A binder for this site on a PadR family transcriptional regulator from Thermotoga faces a mixed surface. Aromatic, aliphatic and proline side chains lie among glycines and charged groups, so the problem is to cover the nonpolar patches without leaving polar atoms buried and unpaired.

Target sequence: MRFRGGRGIHGWWLASVLLLLIAEEPSHGYELAEKLSDFGIEVPGIGHMGNIYRVLASLEEGGLVQTEWDTSVSPPRKVYRITPRGKMYLRETLKNLEEMKERIEMLERRIKKALQE

Starting minibinder, 94 residues: QPYDDSFESEEDARDFAEFILDLARELVEKLGYSYSEAARVLAGEIAQLSPESFKLFMKFLKERIKELGEEDLLEVAEEFRKAVERLFEEREAQ

Predicted complex (target, then binder):
Amino acid sequence: MRFRGGRGIHGWWLASVLLLLIAEEPSHGYELAEKLSDFGIEVPGIGHMGNIYRVLASLEEGGLVQTEWDTSVSPPRKVYRITPRGKMYLRETLKNLEEMKERIEMLERRIKKALQE
Amino acid sequence: QPYDDSFESEEDARDFAEFILDLARELVEKLGYSYSEAARVLAGEIAQLSPESFKLFMKFLKERIKELGEEDLLEVAEEFRKAVERLFEEREAQ
């Protein structure tokens, strides 16, 4: 799956955060955009939603989420829910984060040591 | 506002146009809307775009409709354009 703009780790990060937010609670697109601020991702207006919707479409095409229309509200809202395959993806994401955390901690320790007298 | 309601690139505009067309199609196919009703439902959101970005969005929406061979929807797209432009005018009058 290729994210628009060739944004390797940035594309992975956005996809992982969106998938996490959906796993925590089935959500529609505007709810997800609001929640992205918890991860320092700001979505100031609808013109910035295109990238988010493209990533959500990729998650759905990949079988990581599934969608349903909530018709109990007007206008109806498209709701994203995580799938078992999406949960497997999050487990792999967690493993990658643990490895990255180890590397970050090593860098931090070596910088502190290099700056000590 | 800290950020502009404009697209960052033409590719973002194309992606957004495709998404809106997909939403409209789902409203019609899964929820029984007419395309005109689906367009009306979506017009309020799209009217949040700057007029410049809206023109770009409409260009790519029509291009995508033609690529899919759904040229009968071009008239619906024109109804959609007029509805959104009415919303622009209403906001300027306030």

In the starting model, the binder's N-terminal loop follows the target from Pro44 to His48. Its first helix runs from target Arg54 and Tyr53 to the strand residues Trp69 and Lys78, and its second meets target Tyr30, Ile46 and Pro75. All structures and outcomes are computed rather than measured, with each effect judged by comparing predicted interfaces. Each candidate is compared with the parent sequence, the best design up to that point.

## Candidate 1: positions 12 and 33

Changing Asp12 to Gly and Tyr33 to Trp is predicted to impair binding severely. In the parent, Asp12 in helix 1 grazes target Arg54, and loop residue Tyr33 rests against target Pro76. The variant cannot be placed reliably. Glycine may destabilize the helix, or the indole may fit poorly, but the effects are not separated.

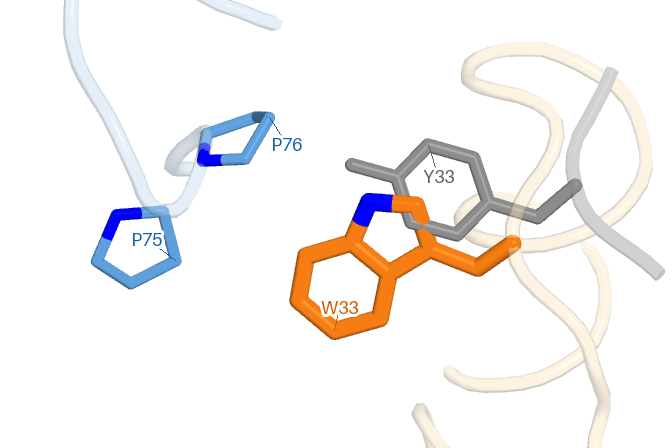
Tyr33 to Trp, with the old side chain in gray, the new one in orange, and target Pro75 and Pro76 in blue. Each close-up shows one of several predicted models, with close polar atoms joined by dashes; the text counts only contacts that most of the models share.

## Candidate 2: position 15

Asp15 to Ser leaves predicted affinity about the same and is not kept. This helix 1 position trades a salt bridge with target Arg54 for a hydrogen bond and also touches target Gly50, which may compensate for the lost charge.

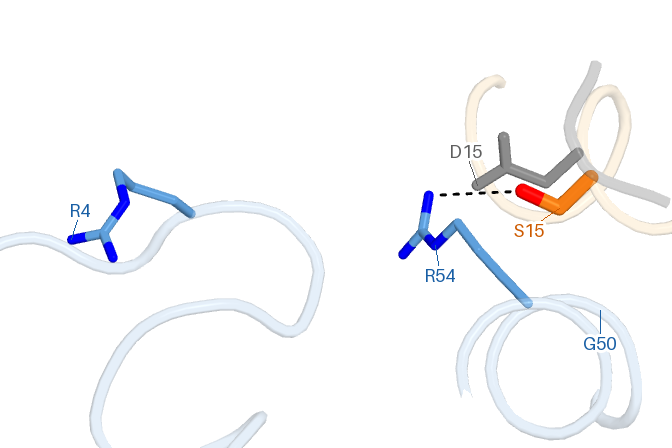
Asp15 to Ser, with target Arg4, Gly50 and Arg54.

## Candidate 3: position 31

Leu31 to Val performs much like the parent in silico, so leucine stays. The shorter helix 1 side chain still reaches target Trp69 and Thr71 but loses Pro76. Binder Leu27 picks up that proline, possibly offsetting the loss.

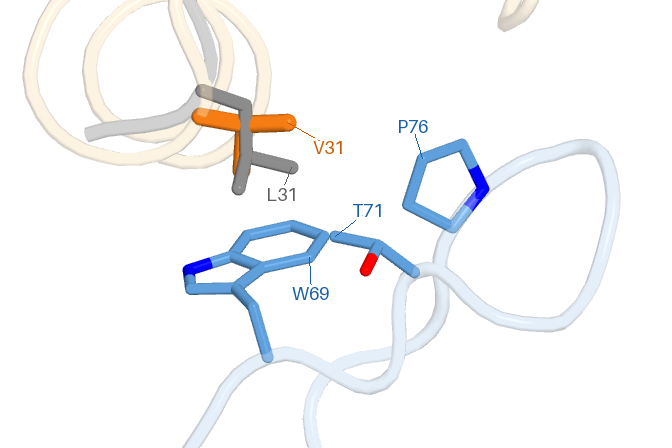
Leu31 to Val, with target Trp69, Thr71 and Pro76.

## Candidate 4: positions 16 and 19

Phe16 to Trp with Phe19 to Asp gives a far poorer predicted binder. Both original helix 1 rings contact target Tyr53, and Phe16 also covers target Ile46 and Gly50. No dependable complex emerges for the variant. Extra bulk at 16 or a carboxylate replacing the ring at 19 could be responsible.

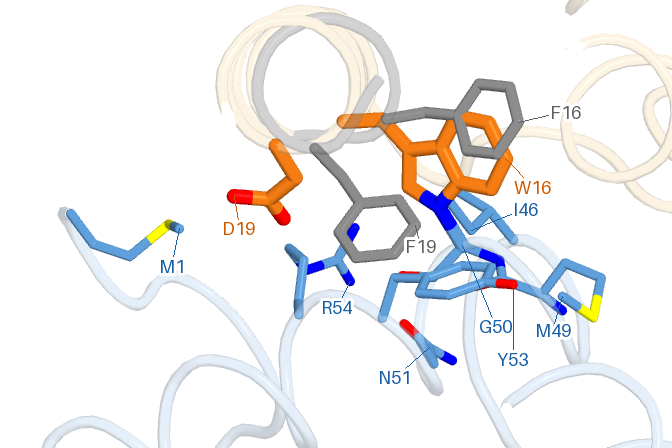
Phe16 to Trp and Phe19 to Asp, with target residues including Ile46, Gly50, Tyr53 and Arg54.

## Candidate 5: positions 23 and 48

Together, Leu23 to Val and Gln48 to Phe are expected to reduce affinity sharply. Leu23 in helix 1 lies against target Trp69 and Lys78, and Gln48 in helix 2 against target Ile46. The new contacts are uncertain. Valine's low helix propensity and phenylalanine's bulk are both plausible causes.

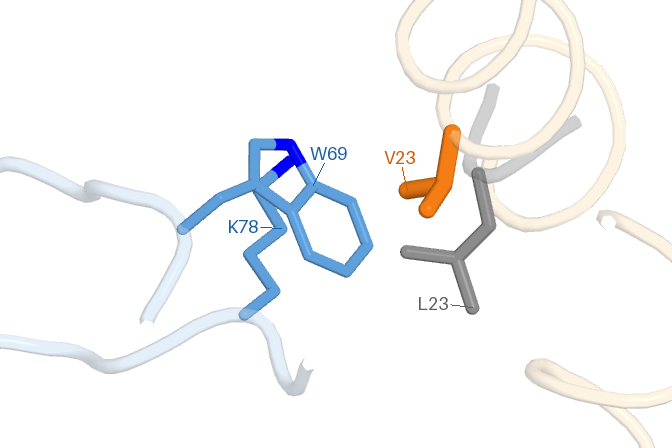
Leu23 to Val, with target Trp69 and Lys78.

## Candidate 6: position 11

Glu11 to Gln makes little difference to predicted binding and is not adopted. Neither side chain engages the target consistently from this helix 1 position.

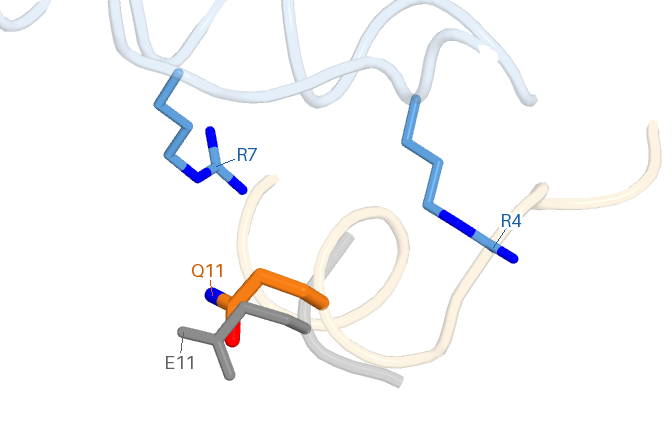
Glu11 to Gln, with target Arg4 and Arg7.

## Candidate 7: position 46

With binder Ile46 changed to Arg, the design underperforms in silico. This helix 2 isoleucine only brushes the target's own Ile46, and the variant's placement is unresolved. So slight a contact explains little, although arginine might disturb the binder's internal packing.

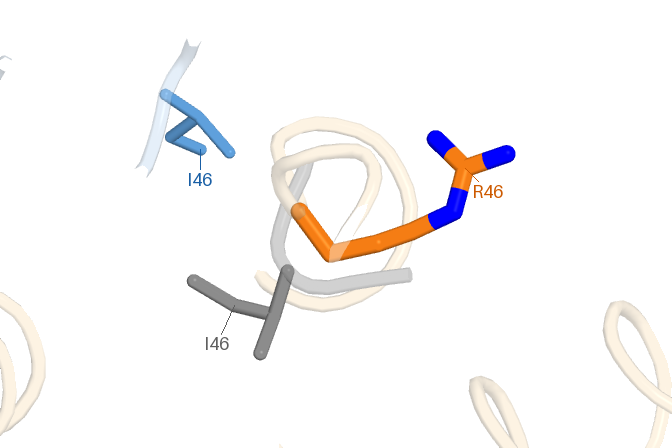
Binder Ile46 to Arg, overlaid on the parent's pose, with target Ile46.

## Candidate 8: position 27

Leu27 to Lys is predicted to weaken binding greatly. The helix 1 leucine sits against target Trp69, whereas the lysine variant has no trustworthy docking arrangement. Burying a charge in place of this nonpolar contact is probably costly.

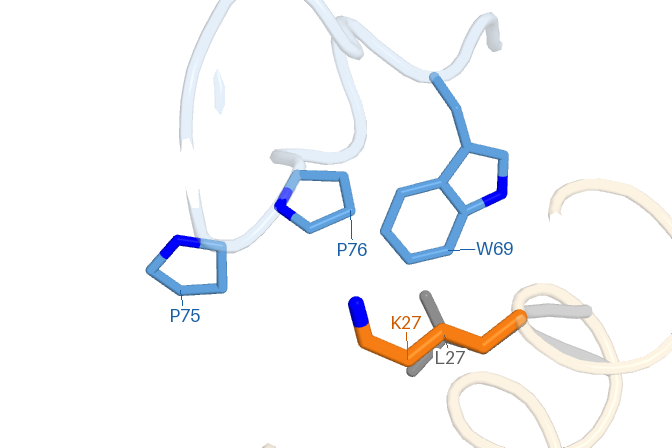
Leu27 to Lys, overlaid on the parent's pose, with target Trp69, Pro75 and Pro76.

## Candidate 9: positions 6 and 31

Combining Ser6 to Ile with Leu31 to Gly yields a much poorer predicted binder. Loop residue Ser6 skims target Gly47 and His48, while Leu31 covers target Trp69, Thr71 and Pro76. The variant's contacts cannot be assigned. Unlike the tolerated valine, glycine removes the side chain at 31 and may loosen the helix, though Ile6 could also contribute.

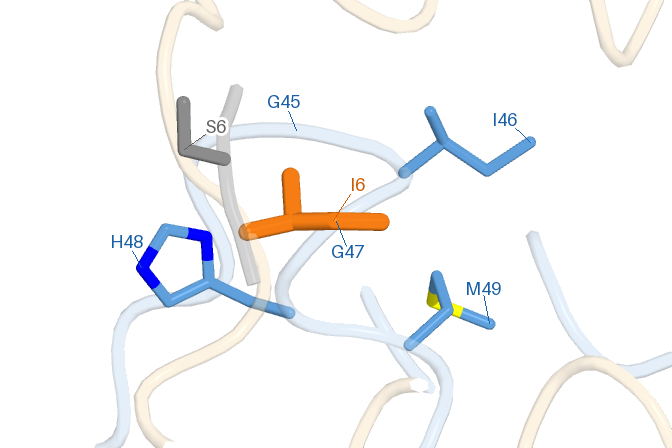
Ser6 to Ile, overlaid on the parent's pose, with target Gly45 through Met49.

## Candidate 10: position 23

Leu23 to Asn is expected to enhance affinity greatly, and this design becomes the parent sequence. Asparagine preserves contact with target Trp69 and replaces simple packing against target Lys78 with a hydrogen bond. An amide plausibly suits this boundary between a ring and a charged amine.

Elsewhere, binder Asp15 gains a salt bridge to target Arg7, and binder Val41 and Glu45 reach target Pro76 and Ile46, respectively. Binder Leu31 loses its contact with that proline. The benefit may therefore be spread across the interface.

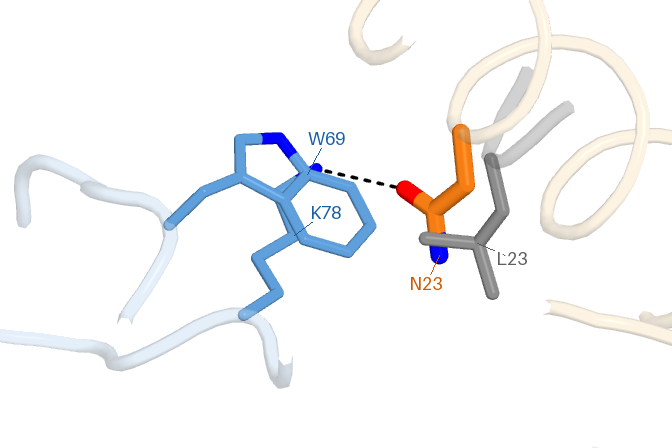
Leu23 to Asn, with target Trp69 and Lys78.

## Candidate 11: position 26

Glu26 to Asp roughly matches the new parent in silico and is not retained. The shorter helix 1 acid keeps its salt bridge to target Lys78 and its packing against Trp69. It loses the hydrogen bond to that tryptophan but escapes the nearby like charge of target Glu60, while binder Asp4 gains a backbone hydrogen bond with target Gly47. These changes may cancel.

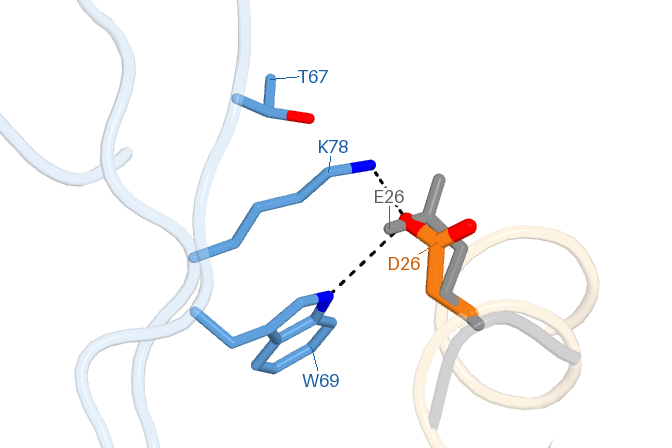
Glu26 to Asp, with target Thr67, Trp69 and Lys78.

## Candidate 12: position 8

Glu8 to Asn strongly impairs predicted binding. The loop residue exchanges packing against target His48 for a hydrogen bond to it. Meanwhile, binder Phe7, Phe16 and Glu26 lose their packing against target Gly47, Ile46 and Trp69, respectively. The shorter side chain may form its bond at the expense of the wider fit.

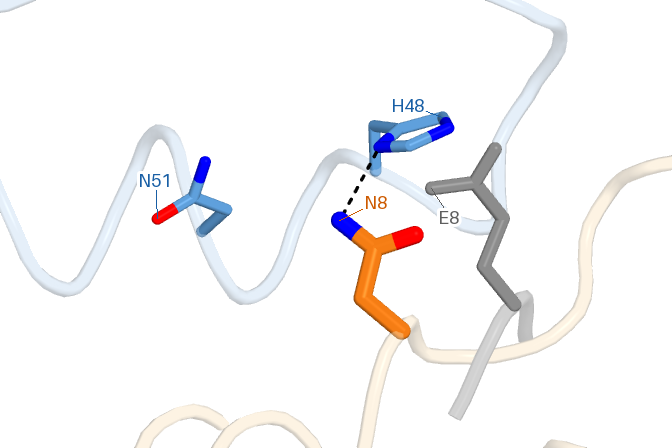
Glu8 to Asn, with target His48 and Asn51.

## Candidate 13: positions 16 and 80

The design carrying Phe16 to Val and Phe80 to Ile outperforms the parent in silico, and both substitutions carry forward. Val16 still touches target Ile46 but gives up Tyr53. Position 80, in helix 4, has no persistent target contact before or after. Binder Asp15, Leu31 and Gln48 also lose contact with target Arg7, Thr71 and Ile46, respectively. These losses do not explain the gain, and neither substitution can be credited alone.

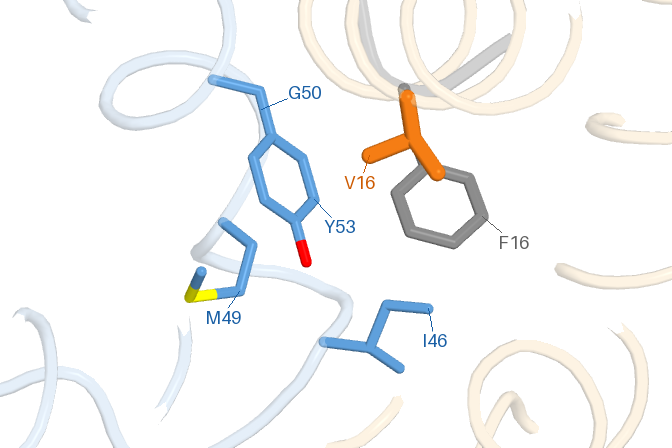
Phe16 to Val, with target Ile46, Met49, Gly50 and Tyr53.

## Candidate 14: positions 7 and 49

Phe7 to Gly plus Leu49 to Ser is expected to reduce affinity by a wide margin. The original loop residues cover target Gly47 and Ile46, respectively, and neither replacement holds a contact. The binder shifts, bringing its Val16 to target Tyr53 and its Gln48 to target Tyr30, while its Glu8 leaves target His48 and its Glu45 leaves target Ile46. One or both hydrophobic side chains probably anchor this end.

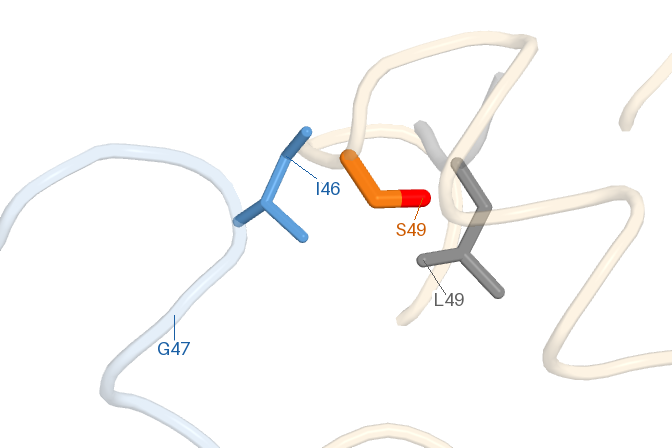
Leu49 to Ser, with target Ile46 and Gly47.

## Candidate 15: position 11

Glu11 to Asp is essentially neutral for predicted affinity, and the parent stands. A glancing contact with target Arg54 disappears. As with glutamine, the result suggests a peripheral position.

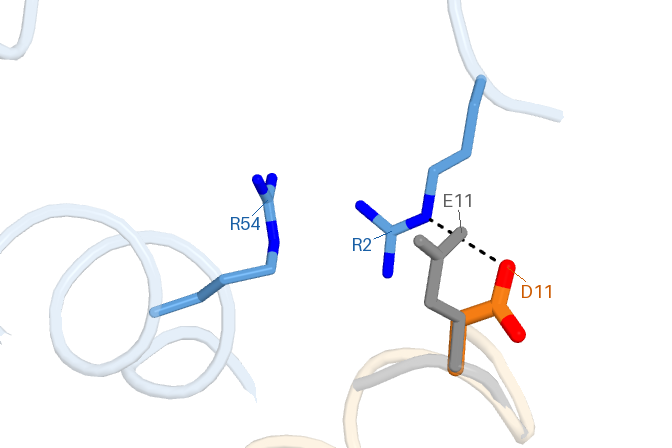
Glu11 to Asp, with target Arg2 and Arg54.

## Candidate 16: positions 4 and 6

Asp4 to Pro with Ser6 to Ile produces a poorer predicted binder. Proline loses the contact that aspartate makes with target His48. Ser6 only grazes target Gly47, and Ile6 adds just a light touch on His48. The lost contact or an altered loop shape may be responsible, but neither substitution is tested alone.

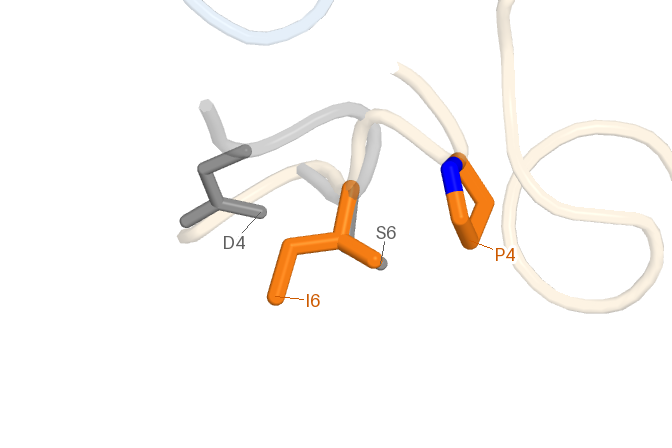
Asp4 to Pro and Ser6 to Ile, with the parent overlaid on the variant's pose.

## What the target wants from a binder

The best design is candidate 13, which carries Phe16 to Val, Leu23 to Asn and Phe80 to Ile. It is a far better predicted binder than the start, with a confidently modelled interface.

Final sequence: QPYDDSFESEEDARDVAEFILDNARELVEKLGYSYSEAARVLAGEIAQLSPESFKLFMKFLKERIKELGEEDLLEVAEEIRKAVERLFEEREAQ

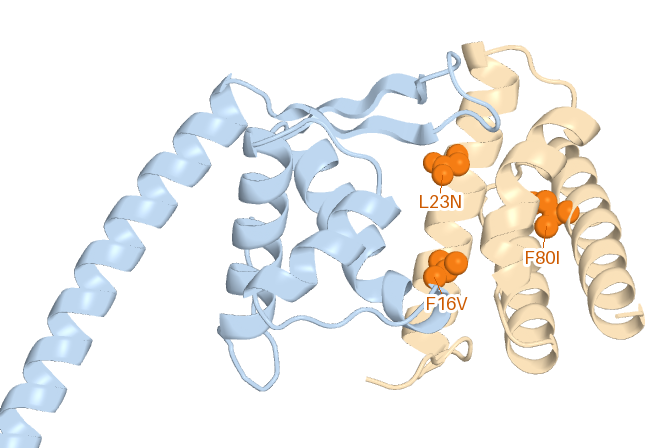
The final complex, with the target in pale blue, the binder in pale orange and the substituted side chains as orange spheres.

Around target Trp69 and Lys78, the predictions favor polar partners beside nonpolar cover: Asn at binder position 23, either acid at 26, Leu at 27, and Leu or Val at 31. Around target Ile46 to Tyr53, they favor keeping binder Phe7, Glu8, Phe19 and Leu49, with Val16 accompanied by Ile80, although only Glu8 among these is tested alone. Target Arg54 accepts Asp or Ser at binder position 15, and position 11 tolerates conservative changes. The model also has binder Tyr33 and Val41 covering target Pro76, and binder Glu45 hydrogen bonding to target Tyr30 and Tyr53.

The predictions disfavor Lys at binder position 27, Arg at 46 and Asn at 8. Less directly, the paired substitutions argue against replacing the hydrophobic side chains at 7, 19, 31 and 49 with glycine or small polar residues, and against combining Pro4 with Ile6 in the N-terminal loop.